Side-chain changes in a nanobody against a DUF4276 family protein

The target is a DUF4276 family protein from Actinomycetes.

Target sequence: MRSNNLASALVPVIPVRMTEAWLLLDESAIRRVAGNPRGKTDLGLPKAHQVESIADPKELLDQCLLTAANVTGRRRDSLRKRFPQNRRQLLERLDRNGPITQLASWKLLLSDIESVTARWTSND

Starting nanobody, numbered sequentially along the chain: QVQLQESGGGLVQAGGSLRLSCAASGTIDPGSKMGWYRQAPGKEREFVATINALENTKYADSVKGRFTISRDNAKNTVYLQMNSLKPEDTAVYYCAVTSLITDPVSYWGQGTQVTVSS

The two are predicted to dock like this:
Amino acid sequence: MRSNNLASALVPVIPVRMTEAWLLLDESAIRRVAGNPRGKTDLGLPKAHQVESIADPKELLDQCLLTAANVTGRRRDSLRKRFPQNRRQLLERLDRNGPITQLASWKLLLSDIESVTARWTSND
Amino acid sequence: QVQLQESGGGLVQAGGSLRLSCAASGTIDPGSKMGWYRQAPGKEREFVATINALENTKYADSVKGRFTISRDNAKNTVYLQMNSLKPEDTAVYYCAVTSLITDPVSYWGQGTQVTVSS
């Protein structure tokens, strides 16, 4: 099947939920961003194969950040206000060669990009 | 292994209030949340409210504005304050622990009866 609308076929849309799910893969990054890189508290992170089916990965990620920071009281409230920034920092540090390479959503994105790129170069 | 113990149920007149408690024993996985479900006679068990470790809450539409879920993390206990009770709120209320990863209820309490007379 061939698309006549390259602009709509060229830009696969990844739901924000899926990009948040990817951030659950890197425990050490979560601890570092939470400000407690040497912490040992179990974060309750999913296994890689579970990540893509989580209904609300943002909720889980924020809870993991809270657990990793290991703070209470007013510090806990301050941390909650930083969660959007913390998630952005994790996304900026996403290891494109790490566990994400095993995910179907990542492989599909790469396949879509490769298909579009091949069309552009072959139409020279 | 987690065991859940509910308390605070009983008989109350319409318009009245009750406060349910659920104490958890054992270790709750960090990737979980706690909540309440209810089951009226002849009906399927339905969602009432949840609260996660961040104290973010969700409610069924039928109870919004009347019920308030809260938790005491130091005691591993969740509460359900039920105000403006209606006969339709009559049910067995179950405490539950839900995994944020797999999203089915991992543990159920034994339930506590709430009966609202008109």

Structures and outcomes alike come from a model's predictions of the interface, with nothing measured in a lab.

Step 1 makes two changes to the binder, L54Y in CDR2 and I101Q in CDR3, and ranks far lower than the starting design. Leu54 had nestled against the target's Asp62, Gln63, Leu66 and Phe83, while Ile101 lay on the target's Pro46 and Gln50. Tyrosine may be too bulky, or glutamine too polar, but the variant cannot be placed reliably and the two effects cannot be separated. The starting design remains the current lead.

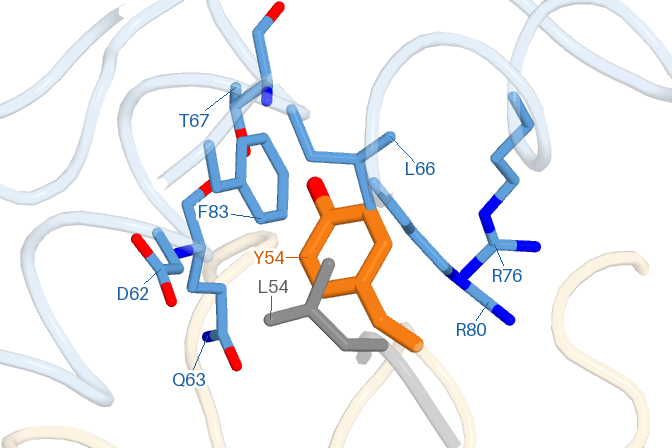
L54Y laid onto the earlier pose, with the old side chain gray, the new one orange and target residues, including Asp62, Gln63, Leu66 and Phe83, blue. In every panel, a dashed line is a polar contact in that particular model; the discussion ignores those that don't recur across predictions.

Step 2, K33R in CDR1, is expected to reduce affinity greatly. The binder's Lys33 had formed a salt bridge with the target's Glu59. Arginine keeps the positive charge, so its broader tip may be the difficulty, though there is no dependable pose to confirm this.

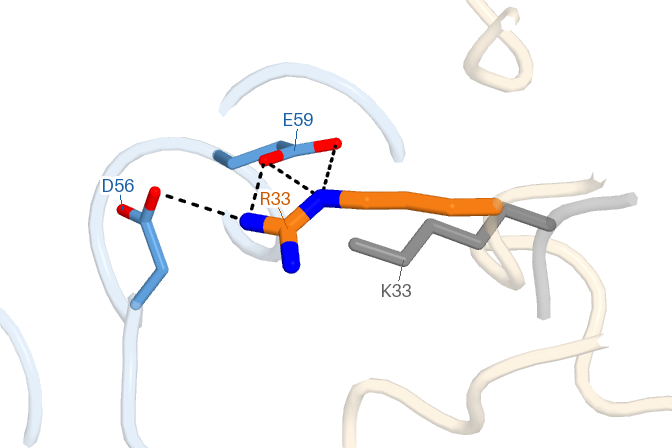
K33R beside the target's Asp56 and Glu59.

Step 3 tries I101Y, which ranks far below the current lead. The binder's Ile101 had offered a compact, nonpolar surface to the target's Pro46 and Gln50, and with tyrosine the binding mode becomes uncertain. A large ring tipped with a hydroxyl probably fits this spot poorly.

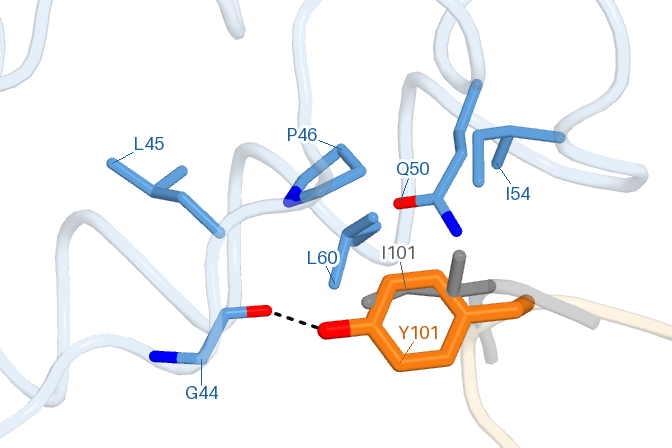
I101Y among target residues including Pro46, Gln50 and Leu60.

In step 4, L54D and E55W together rank much lower, leaving no trustworthy pose. Aspartate would put a negative charge where the binder's leucine met the target's hydrophobic Leu66 and Phe83 and acidic Asp62. Tryptophan, meanwhile, cannot make the salt bridge that joined the binder's Glu55 to the target's Arg76. Either change could explain the drop.

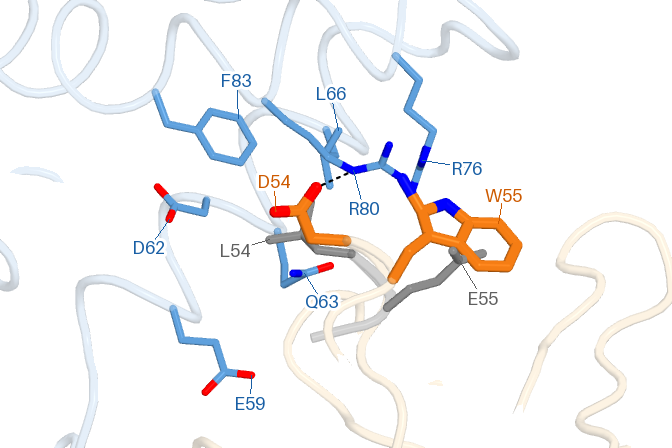
L54D and E55W near the target's Asp62, Leu66, Arg76 and Phe83.

Step 5 combines E55D in CDR2 with D103H in CDR3 and is expected to enhance affinity. The shorter Asp55 keeps the salt bridge to the target's Arg76, and His103, like the aspartate before it, only grazes the target's Ala55. Elsewhere, the binder's Asn52 stops packing against the target's Glu59, and its framework Arg71 comes near the like-charged target Arg76. These contacts do not explain the gain, and neither change can take sole credit. Both are carried forward in the current lead.

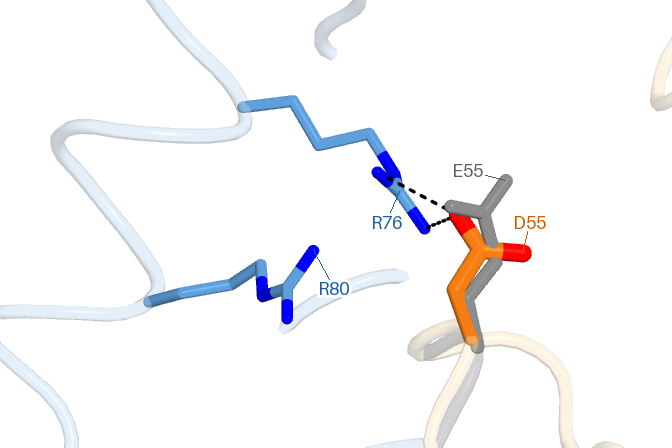
E55D with the target's Arg76 and Arg80.

Step 6 introduces L54R and I101K, and the design ranks far lower. The binder's Leu54 had rested on the patch around the target's Leu66 and Phe83, and its Ile101 on the target's Pro46, Gln50 and now Leu60. The new contacts are uncertain, but burying long, charged side chains on these largely nonpolar surfaces is likely to be costly.

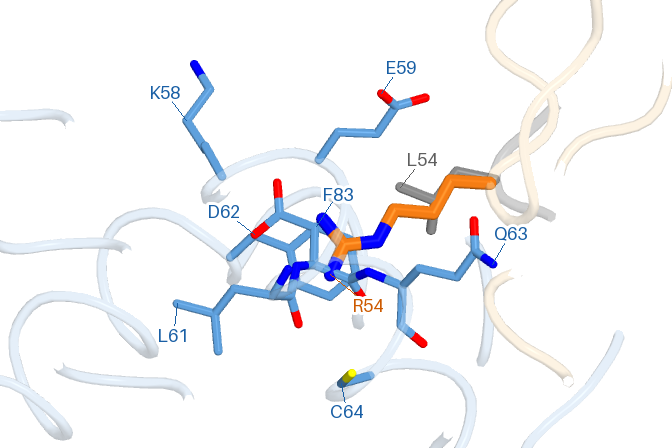
L54R laid onto the earlier pose, near the target's Glu59, Asp62, Gln63 and Phe83.

With S32T in CDR1, step 7 ranks about level with the current lead. Serine and threonine both make a hydrogen bond to the target's Gln63 that involves the backbone, which may be why an extra methyl group matters little. The binder keeps Ser32.

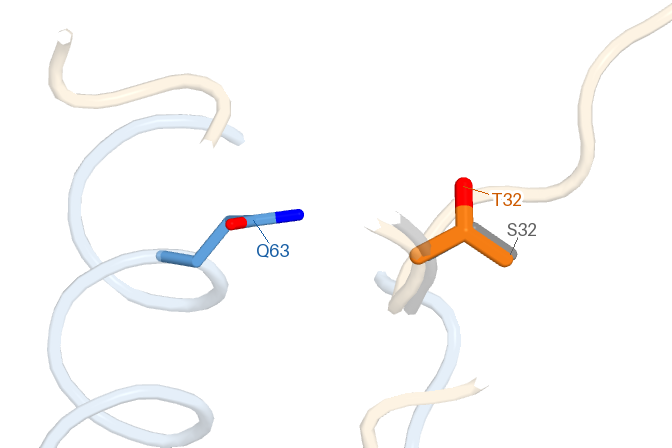
S32T next to the target's Gln63.

Step 8 pairs L54W with I101V, and a large reduction in affinity is predicted. Both residues remain hydrophobic, yet the binder no longer settles convincingly on the target. Tryptophan may crowd the site by the target's Gln63 and Leu66, or valine may fall short of its Pro46 and Leu60. Hydrophobic character alone appears insufficient.

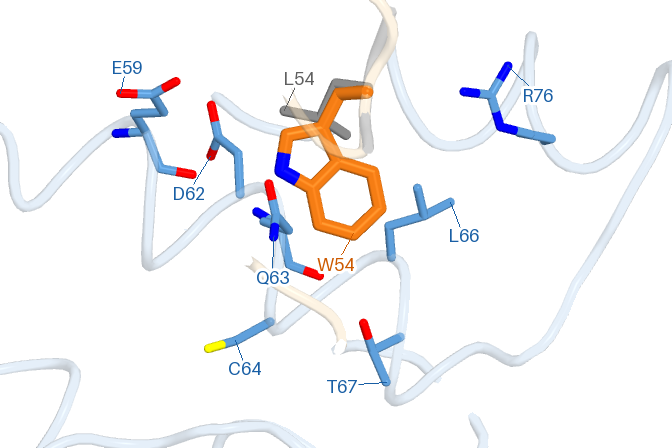
L54W laid onto the earlier pose, by the target's Asp62, Gln63, Leu66 and Arg76.

Step 9, L100M with H103N in CDR3, leaves the ranking essentially unchanged. Methionine covers the target's Glu59 and Leu60 as leucine did and also reaches its Gln63, while asparagine, like histidine, only brushes the target's Ala55. The added contact brings no evident benefit to the pair, and neither change is kept.

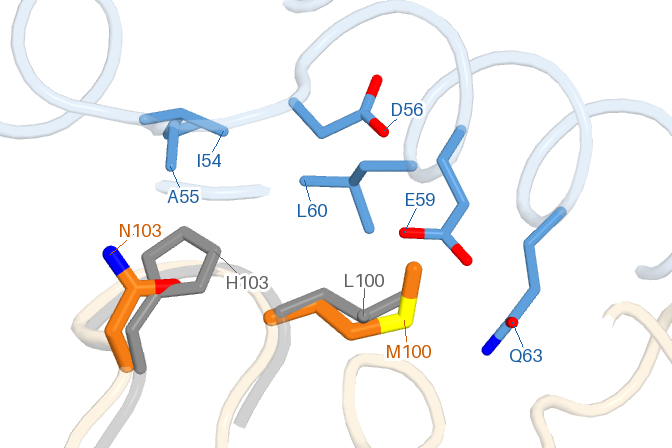
L100M and H103N with the target's Ala55, Glu59, Leu60 and Gln63.

In step 10, I101N ranks far lower. Asparagine is close to isoleucine in size but polar, and the binder's fit against the target's Pro46, Gln50 and Leu60 gives way to an uncertain placement. Together with the tyrosine result, this suggests that position 101 needs a side chain that is both compact and nonpolar.

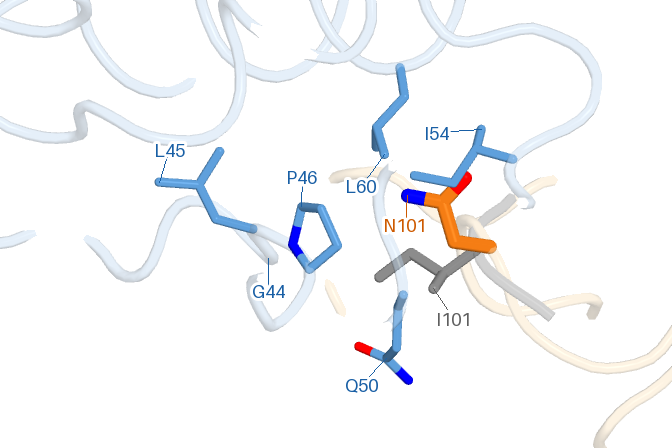
I101N laid onto the earlier pose, facing the target's Pro46, Gln50 and Leu60.

Step 11 makes A53I in CDR2, which ranks higher. Alanine had touched the target's Gln63 and made backbone hydrogen bonds with that residue and the target's Arg76. Isoleucine loses the bond to Gln63 but still lies against it, keeps the bond to Arg76 and extends to the target's Leu66. Covering that hydrophobic side chain plausibly accounts for the gain. The current lead now carries A53I, E55D and D103H.

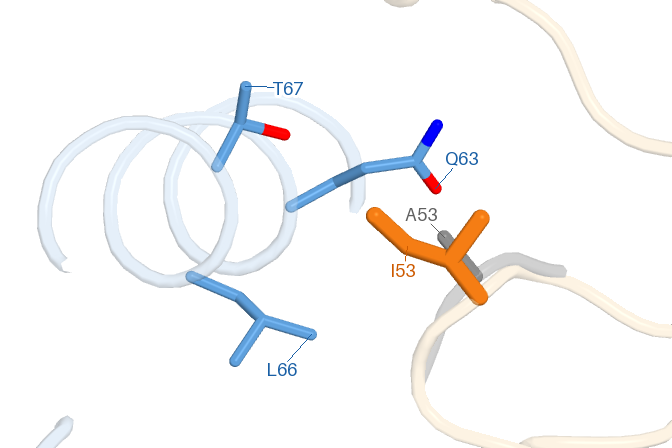
A53I beside the target's Gln63, Leu66 and Thr67.

Step 12 swaps neighboring isomers through I53L and L54I, and predicted affinity holds about steady. The binder's Leu53 gives up the target's Leu66 but regains the backbone hydrogen bond to its Gln63. The binder's Ile54 stops packing against the target's Arg80 while retaining the other contacts. Medium aliphatic side chains seem to be tolerated here, although one change could be offsetting the other. The current lead stands.

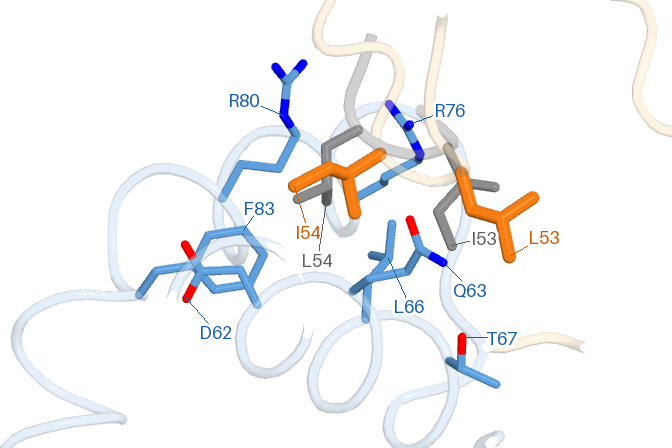
I53L and L54I with the target's Gln63, Leu66, Arg76, Arg80 and Phe83.

Step 13 tests L100M by itself and is expected to reduce affinity. Methionine meets the target's Glu59 and Leu60 just as leucine does. However, the binder's His103, which in the current lead rests on the target's Ala55 and hydrogen-bonds to its backbone, loses both contacts. The cost may therefore be indirect, through a shift in CDR3. That would fit the neutral result of step 9, when position 103 had little contact to lose.

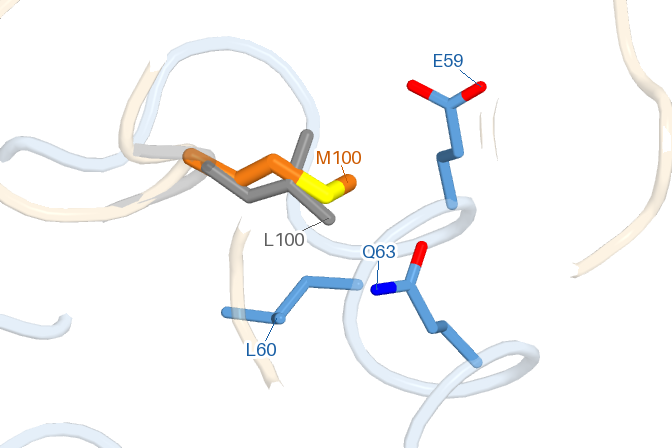
L100M against the target's Glu59, Leu60 and Gln63.

Step 14 applies K33R to the current lead, and the result ranks lower. The salt bridge to the target's Glu59 survives, but the binder's Pro30 loses touch with the target's Asp42. The target's Gln63 also loses its backbone hydrogen bond with the binder's Ser32, while gaining a bond to the binder's Asn52. Arginine may be accommodated only by displacing CDR1, which could also underlie the larger drop in step 2.

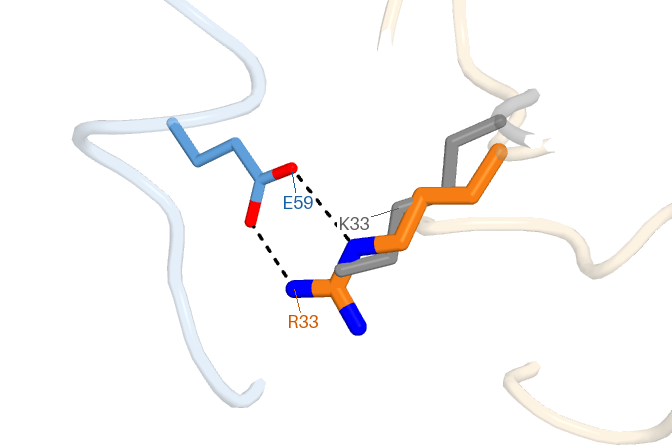
K33R with the target's Glu59.

Step 15 joins G31Y in CDR1 with I101E and ranks far lower, with no reliable placement. The binder's Gly31 had only skimmed the target's Gly44, Leu60 and Gln63, and there may be no room for a ring. Glutamate puts a charge where the binder's Ile101 made nonpolar contacts. Earlier results make I101E a likely contributor, but the share due to G31Y is unknown.

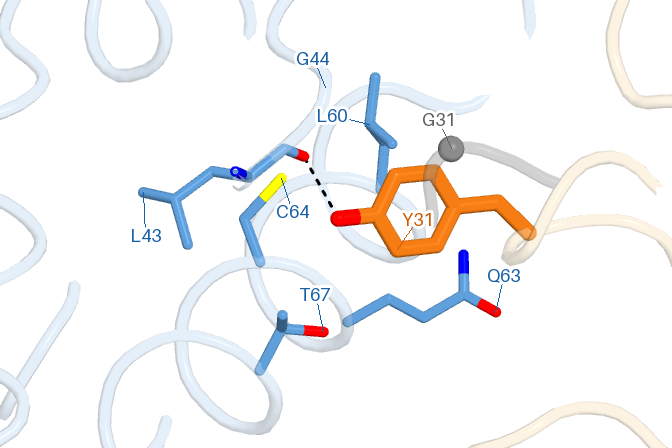
G31Y among target residues including Leu43, Gly44, Leu60 and Gln63.

The best design overall is the one from step 11, carrying A53I, E55D and D103H. It ranks far higher than the starting nanobody, and its interface is predicted with moderate confidence.

Final sequence: QVQLQESGGGLVQAGGSLRLSCAASGTIDPGSKMGWYRQAPGKEREFVATINILDNTKYADSVKGRFTISRDNAKNTVYLQMNSLKPEDTAVYYCAVTSLITHPVSYWGQGTQVTVSS

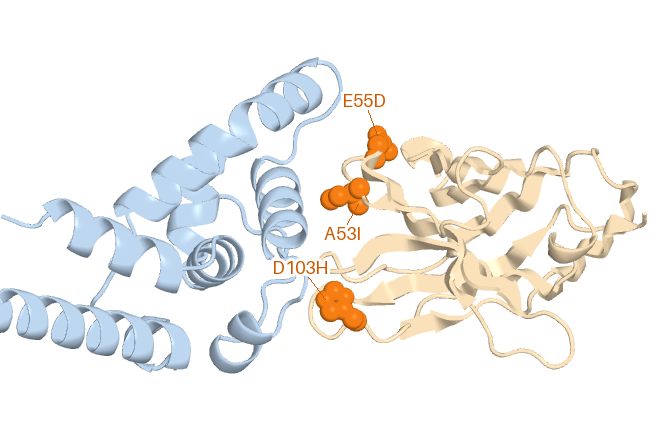
The whole final complex, with the target pale blue, the binder pale orange and the side chains that differ from the start as orange spheres.

Against this target, the predictions favor two patches of medium-sized aliphatic side chains. In CDR2, the binder's Ile53 and Leu54 cover the helical surface around the target's Gln63, Leu66 and Phe83, with isoleucine preferred to alanine at 53. In CDR3, Leu100 lies on the target's Glu59 and Leu60, and Ile101 on its Pro46, Gln50 and Leu60. Around these patches, the favored design pairs its Lys33 with the target's Glu59 and its Asp55 with the target's Arg76, although the benefit of Asp55 is seen only together with His103. The binder's Pro30, Ser32 and Asn52 add hydrogen bonds, and threonine serves about equally at 32.

The predictions argue most directly against tyrosine or asparagine at binder position 101, arginine at 33 and, in the best design, methionine at 100. Aromatic or charged residues at 54, and charged ones at 101, also look worth avoiding, though they appear only alongside other changes.